A tryptophan lies exposed among the strands of this target, a 2OG-Fe(II) oxygenase from Pseudomonadota, with leucine, isoleucine and valine side chains around it. A 64-residue minibinder covers this surface with its helices and a short C-terminal strand. The structures and binding effects described here are all computed estimates, which experiments would have to confirm.

Target sequence: MPRADGGAPLSLDAERLAQADDDLLNLVVMNLFRPGTINLQKYFADSGAYPYWHCELHPSPEDQGESLHRVVLWTIYLNDKFREGETEFLYQRRKIVPKTGSLLIAPTAFTHTHRGNMPKGGDKYIATSWVLFRRRAAAG

Starting binder: MENVDLDKMSEEEIKEKVKEFLGEEGQQAILLGPVLSFMSSKEEKENYYSLYEEYKKKRELILI

Predicted complex (target, then binder):
Amino acid sequence: MPRADGGAPLSLDAERLAQADDDLLNLVVMNLFRPGTINLQKYFADSGAYPYWHCELHPSPEDQGESLHRVVLWTIYLNDKFREGETEFLYQRRKIVPKTGSLLIAPTAFTHTHRGNMPKGGDKYIATSWVLFRRRAAAG
Amino acid sequence: MENVDLDKMSEEEIKEKVKEFLGEEGQQAILLGPVLSFMSSKEEKENYYSLYEEYKKKRELILI
């Protein structure tokens, strides 16, 4: 089978990682991952929610495999003057209470199935995106 | 994020405020997210948490 990376491999082995300092670890991360486009979401008070249990990592025929590159979800809560409106994780049995400026980072796989509970008494605003695997570049 | 009227800002203005709010530490925490999220050792997690002490003084950083 052809190499997925087009012949310019990133070498990640346990010995190198154990000896890495913060600068080297950051360099390794920059070769594996890329940030996604930031999405802004508003959930209207007393009506807006994402009530369905879901995960971010799933096949989609319409995005050329982009969704299968999603490694982690991140969310920053832009306001908190409302009740409820938690980000709820099913298997972790946690409800993350929004606090302005808090940064949430979670895996995208089904193990971290989550939902957005309805905010009460105020609109909820978040900025959210992913960190993805870099896509294979063509050789040269 | 405080004292910001989100209904009156453009999407691009809000995105720029988000980037400014995160700063270098927040953006680094995001990019290291895959590493932080899949580590199983409490010691390893706490070692990497120490990289974001300035962010943690002002805001919560939550790893699930």

Binder helix 1 lies over target I38, L40 and I76, helix 2 reaches target W74 and F33, and the strand pairs with the backbone of target L103 and I105. Each design edits the binder and is compared with the parent, the best design so far.

The first design, L31Y/P34A/F38I/N47K, is predicted to bind better. The leucine at 31 touches target P35, whereas the broader tyrosine spans target V29, F33 and V131. Alanine keeps most of the proline's contacts and generally suits a helix better. Binder residue 38 trades target P107 for F133, and the new lysine reaches target A18. No edit can take sole credit, and all four pass into the new parent.

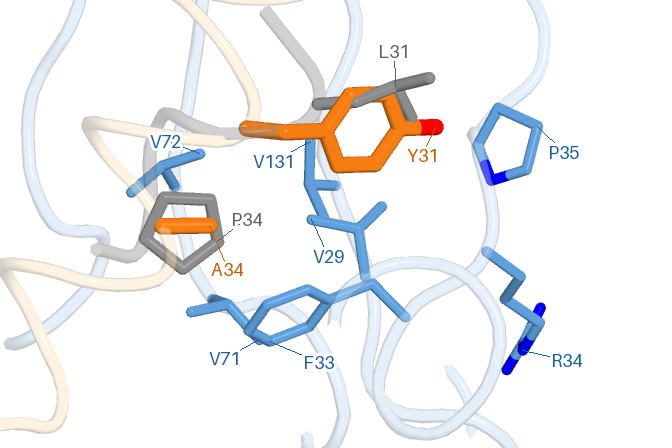
P34A and L31Y near target V29, F33 and V131, with old side chains gray, new ones orange and target residues blue. In every panel, a dashed line is a polar contact in that particular model; only those that persist from model to model count as bonds in the text.

With Y31H/Y55W/L63F, predicted affinity decreases. The smaller, more polar histidine keeps target V29 but lets go of F33 and V131, a likely cost on so nonpolar a patch. Tryptophan loses the tyrosine's faint contact with target D22, while phenylalanine meets target I105 as leucine does. The parent stays.

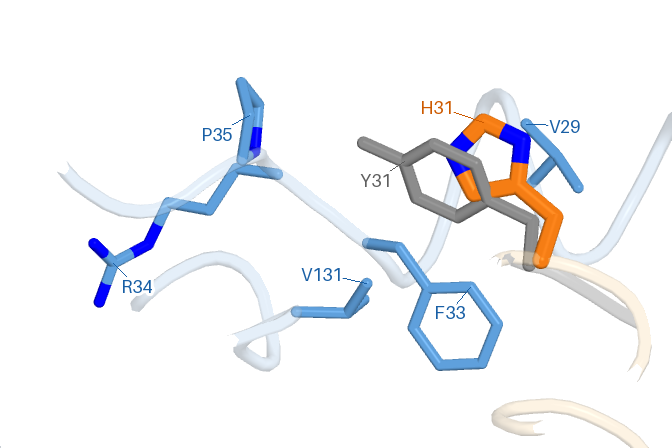
Y31H beside target V29, F33 and V131.

M1L/A34I/L63I is expected to hurt greatly. Both isoleucines keep their predecessors' partners, and the leucine settles against target L78. Elsewhere, binder I38 leaves target F133 and binder Y48 leaves target L17. A branched side chain at 34, facing target F33, V72 and V131, may wedge helix 2 outward, though the contacts do not establish this.

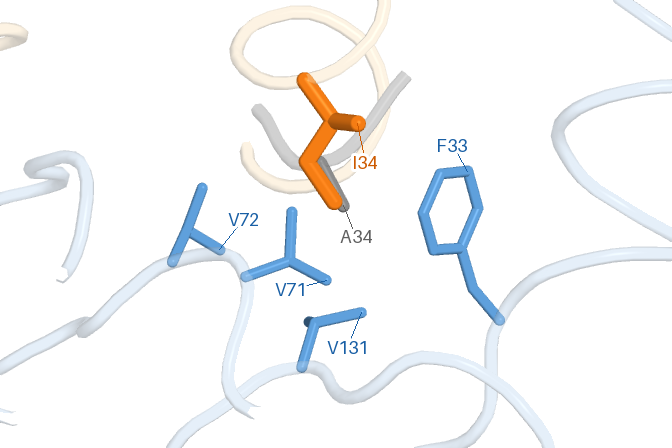
A34I among target F33, V71, V72 and V131.

K15Q/Q28E/V35M leaves predicted affinity about the same. Glutamine at 15 exchanges target L40 for I38, hydrogen bonding to its backbone, and residue 28 remains peripheral. Methionine reaches target V28 and F33, where valine only grazes the surface, but binder Y48 loses target A18. Gains and losses may cancel, and the parent is kept.

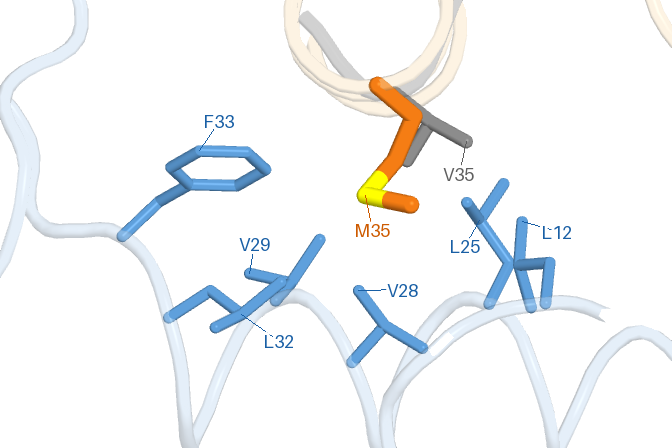
V35M near target V28, V29 and F33.

A34M/S37V/Y55D is predicted to bind much worse. Methionine adds target V71 to the alanine's partners, valine gains target P107, and aspartate makes no lasting contact. Yet binder I30 loses target I105 and binder Y31 loses target F33. Added bulk on helix 2 seems to displace its neighbors, so a new contact need not be a net gain.

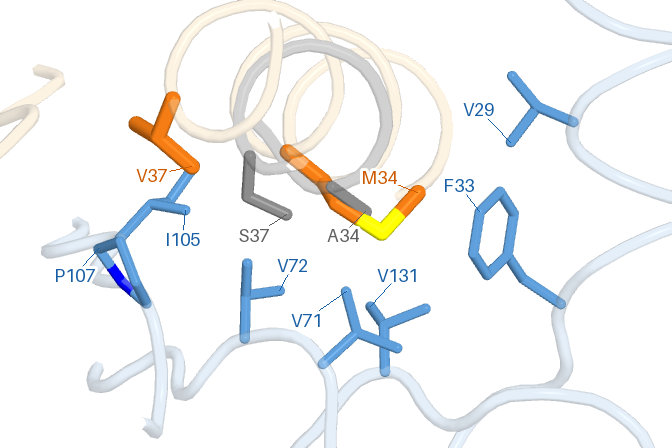
A34M and S37V with target F33, V71, V72 and P107.

Predicted affinity decreases sharply for A29K/Y31L/A34F/K47N. The complex cannot be modelled reliably, so only the old contacts offer clues. The edits put a charge near target I105, undo the tyrosine and lysine gained earlier, and place a ring where alanine meets target F33, V72 and V131. Crowding at 34 would fit the isoleucine and methionine results.

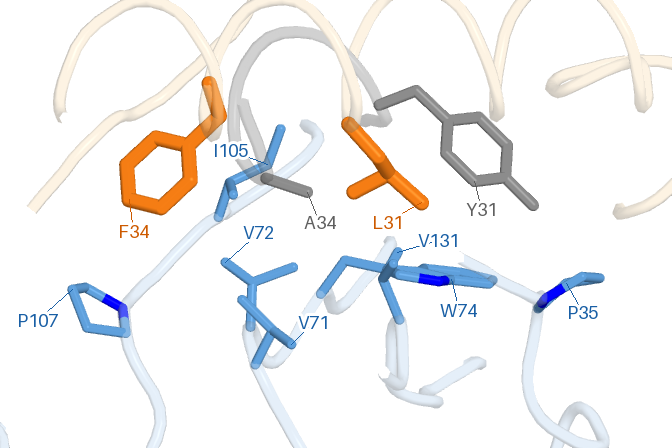
Y31L and A34F near target V71, V72, W74 and V131.

G26A/A29D/E60K is expected to hurt. Residues 26 and 29 still only skim the target, but the aspartate brings a charge beside nonpolar target L103 and I105, where shedding water would be costly. Lysine keeps the glutamate's backbone hydrogen bond to target L103, though its positive charge lies near target K99. Either charge could contribute.

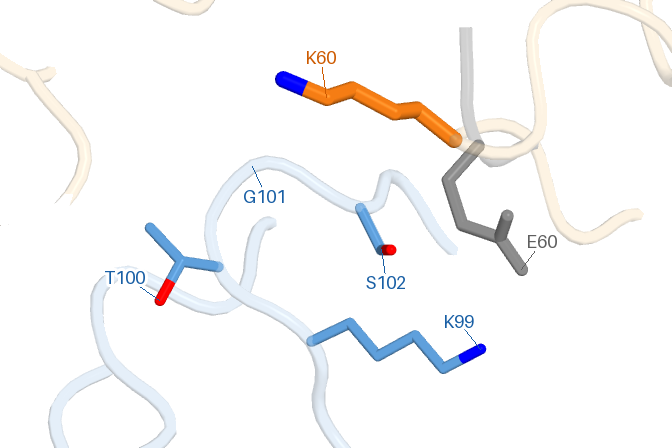
E60K beside target K99, G101 and S102.

V18I/L22P/K47S is predicted to bind far worse, and no dependable structure emerges. In the parent, binder V18 and L22 both rest on target W74, with the leucine also covering target I76 and L103. Proline lacks the amide hydrogen that helical bonding needs and could distort this part of helix 1. Serine may also be too short to reach target A18.

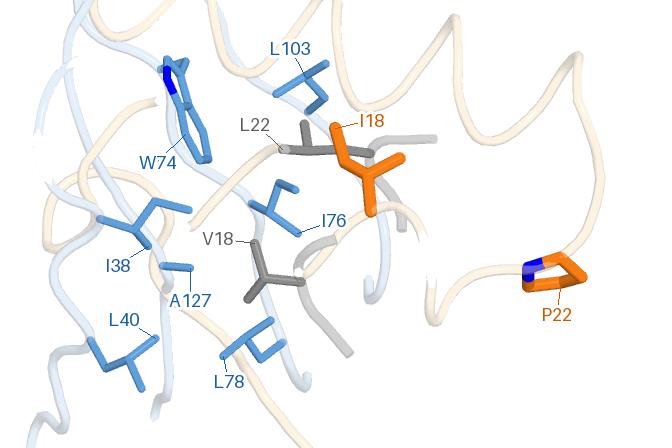
L22P and V18I laid onto the parent's pose, near target W74, I76 and L103.

For E2D/L6E/E60H, predicted affinity decreases steeply. Residue 2 stays clear of the target, and histidine preserves the contacts at 60. The clearest change is at 6, where leucine lies against target L78, N79 and Y125 but glutamate holds none of them. Binder D7 also loses its hydrogen bond to target Y125, suggesting that the leucine anchors this loop.

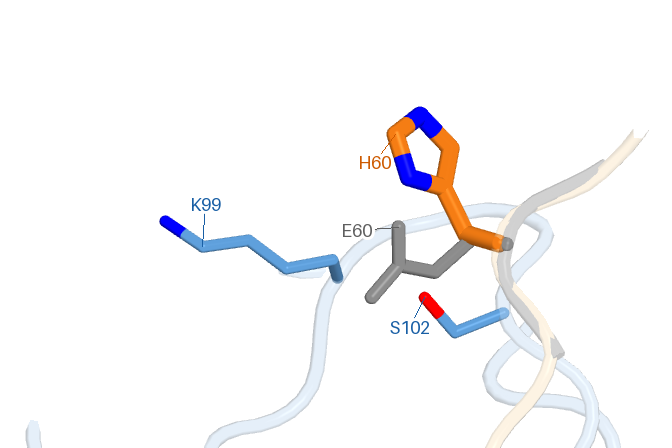
E60H next to target K99 and S102.

S37G/K47I/L63I is expected to hurt badly. Glycine gives up light contact with target V71 and V72 and may loosen helix 2. Residue 47 moves from target A18 to L17, binder Y48 loses target A18 too, and isoleucine at 63 only brushes target I105. Several small losses may add up, despite a new salt bridge from binder E60 to target K99.

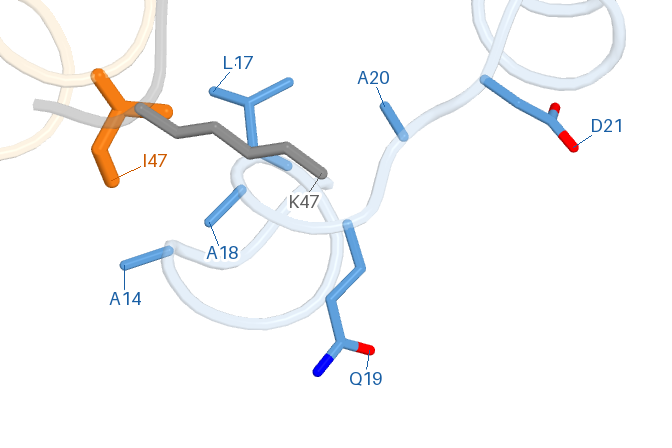
K47I beside target L17 and A18.

Q28D/Y31I/L63E is predicted to bind worse. Aspartate gains a salt bridge to target R16, but isoleucine at 31 turns toward target L12 and L17, keeping V29 and abandoning F33 and V131. Glutamate leaves target I105 as its backbone bonds to target R94. The new polar contacts apparently cannot repay the lost nonpolar ones.

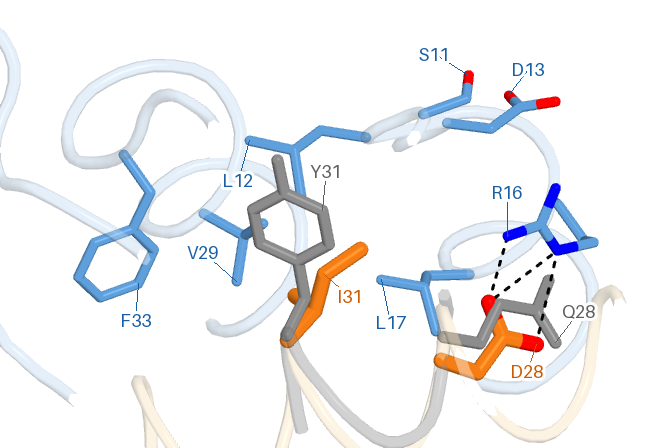
Y31I and Q28D with target L12, R16, L17 and V29.

Predicted affinity holds about steady with D7Q/K15Y/I30T, and the parent remains. Glutamine forfeits the aspartate's salt bridge to target K42 and hydrogen bond to Y125, but also removes a negative charge near target D123. Tyrosine shifts from target L40 to I38. Threonine, branched like isoleucine, loses target L103 yet retains W74 and I105, which may be enough.

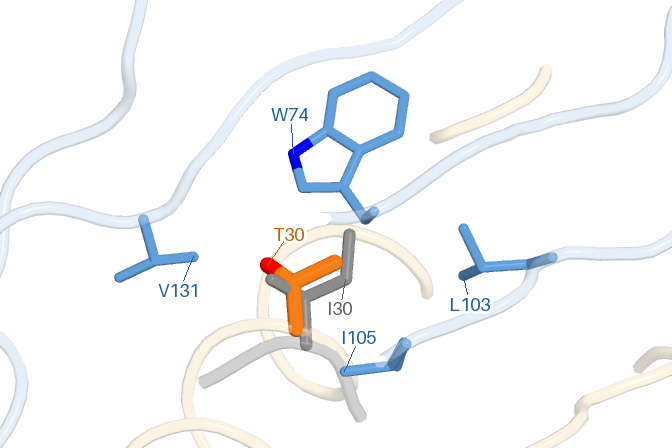
I30T against target W74, L103 and I105.

F21W/S37D/Y48Q brings a large decrease in predicted affinity. Tryptophan extends from target I76 to L78, T100 and G101. Aspartate presses against nonpolar target V72 and P107, and glutamine keeps target A18 while losing the tyrosine's hold on L17. Burying the aspartate's charge is a plausible penalty, but the contacts alone do not explain so large a drop.

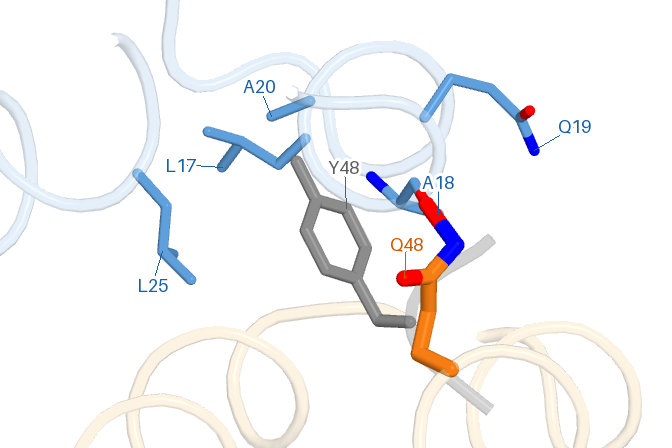
Y48Q near target L17 and A18.

Y31L/K47N/K57E/E60I is expected to hurt. Leucine at 31 makes only a glancing contact with target F33, asparagine loses target A18, and residue 57 stays off the interface. Isoleucine at 60 gives up the backbone bond to target L103, which binder L61 takes over as the pose shifts. Both weaker packing and a slipped strand could be responsible.

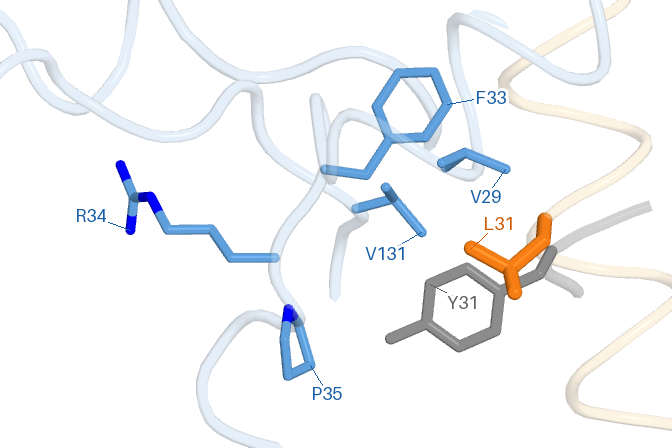
Y31L with target V29, F33 and V131.

D7R/L22Y/R59Q is predicted to bind much worse, with no trustworthy placement of the binder. Tyrosine may be too large for the leucine's space among target W74, I76 and L103. Arginine at 7 turns a salt bridge with target K42 into a possible repulsion, while residue 59 has little contact to lose.

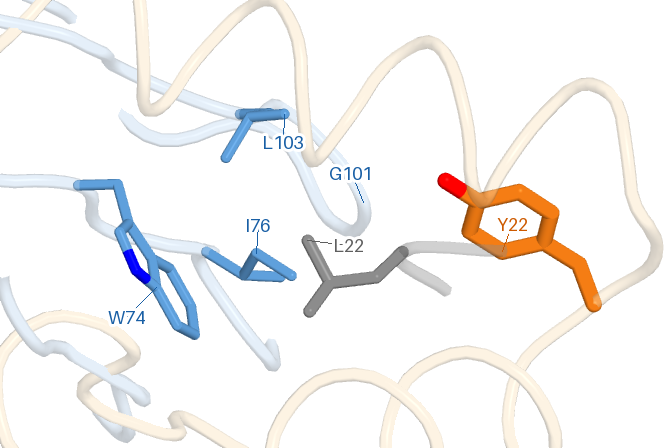
L22Y laid onto the parent's pose, among target W74, I76 and L103.

E2Q/I14L/L22V/I38Y makes little difference to predicted affinity and is not carried forward. Residue 2 remains free, and leucine at 14 keeps target L40. Valine at 22 loses target L103 but holds W74 and I76, so a smaller aliphatic residue seems tolerable there. Tyrosine at 38 adds target L32 to F133, possibly offsetting that loss.

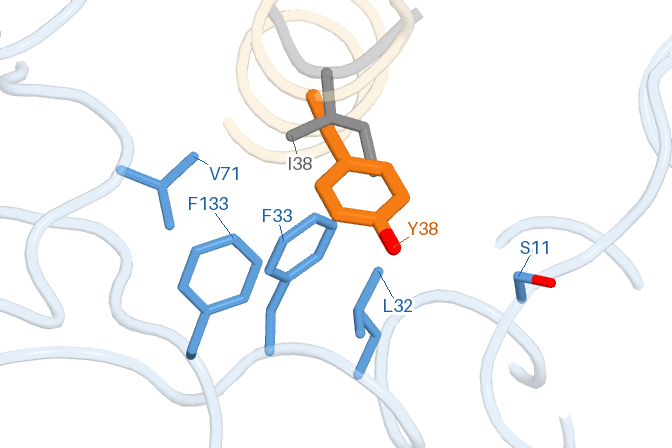
I38Y beside target L32 and F133.

With V35F/E44L/I64V, predicted affinity increases. Phenylalanine fills a patch that valine hardly reaches, meeting target L17, V28, V29, L32 and F33, and its broad, rigid ring may cover it better than methionine does. Leucine adds target L17 to the glutamate's contact with A14. The terminal valine loses target R94 but gains a backbone hydrogen bond to target H112. The three edits together form the new parent.

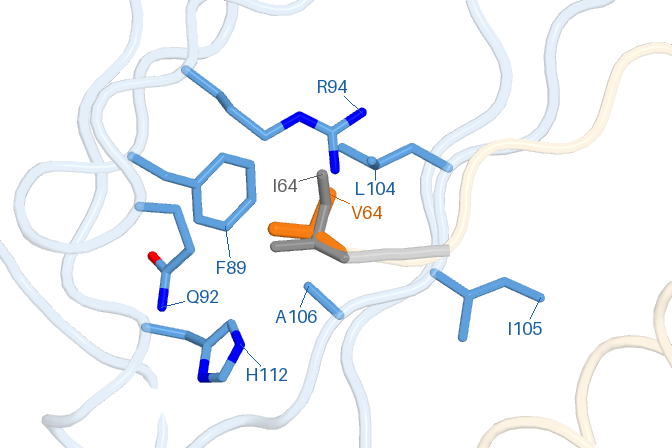
I64V among target F89, Q92, L104 and H112.

K19L/Y31K/L63Q is expected to hurt severely. Lysine at 31 retains target V29 but not F33 or V131, as with histidine and isoleucine, and brings a charge to this nonpolar patch. Glutamine leaves target I105 while bonding through its backbone to target R94, and leucine at 19 loosens the contact with target I38. Lost nonpolar packing is the likely common thread.

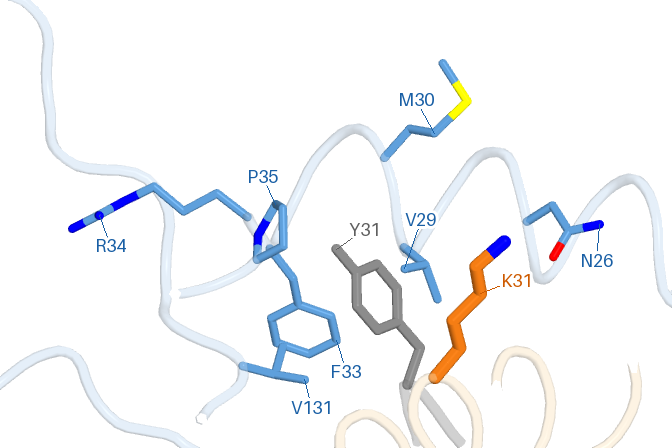
Y31K near target V29, F33 and V131.

A29V/Y49K/Y52F is predicted to bind better and becomes the parent. Valine lightly touches target L103 as well as I105, a better chemical match than aspartate or lysine. Residues 49 and 52 make no lasting target contact before or after. Binder M39 gains target L12 and A14, and binder Y55 gains target L103, so the benefit may be indirect, through how the helices settle.

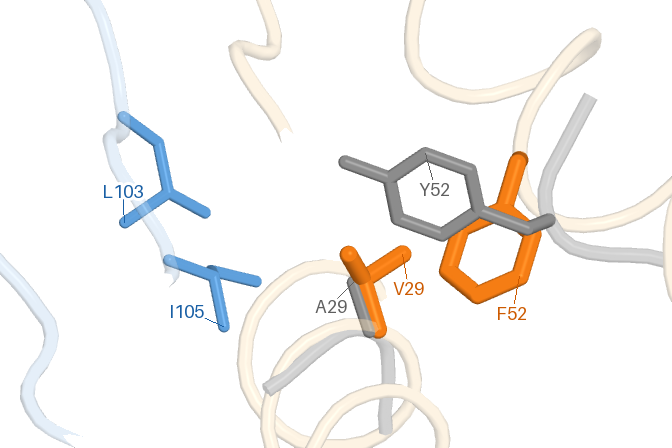
A29V and Y52F with target L103 and I105.

That design is the best overall. It carries A29V/L31Y/P34A/V35F/F38I/E44L/N47K/Y49K/Y52F/I64V and is predicted to bind far better than the start, with a confidently modelled interface.

Final binder: MENVDLDKMSEEEIKEKVKEFLGEEGQQVIYLGAFLSIMSSKELKEKYKSLFEEYKKKRELILV

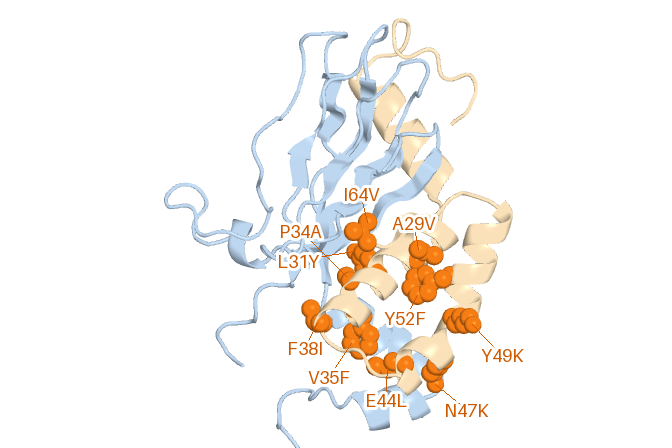
The final complex, with the target pale blue, the binder pale orange and side chains that differ from the start as orange spheres.

The predictions favor a largely nonpolar binder face with carefully matched sizes, although every edit comes in company and each preference is an inference. Helix 2 does best with tyrosine at 31 across target V29, F33 and V131, phenylalanine at 35 against target L17, L32 and F33, and a small alanine at 34. Binder V18, L22 and I30 cover target W74 with medium aliphatic side chains. Binder L6 against target Y125, L44 beside target L17 and K47 at target A18 hold the edges. The strand keeps its backbone pairing with target L103 and I105, with leucine at 63 and a small aliphatic residue at 64.

The predictions argue against bulk at binder position 34, proline or a large ring at 22, and replacing the tyrosine at 31 or the leucine at 63. They also disfavor charges against nonpolar target surface, as at binder positions 6, 29 and 37, and new contacts that come at the price of established ones.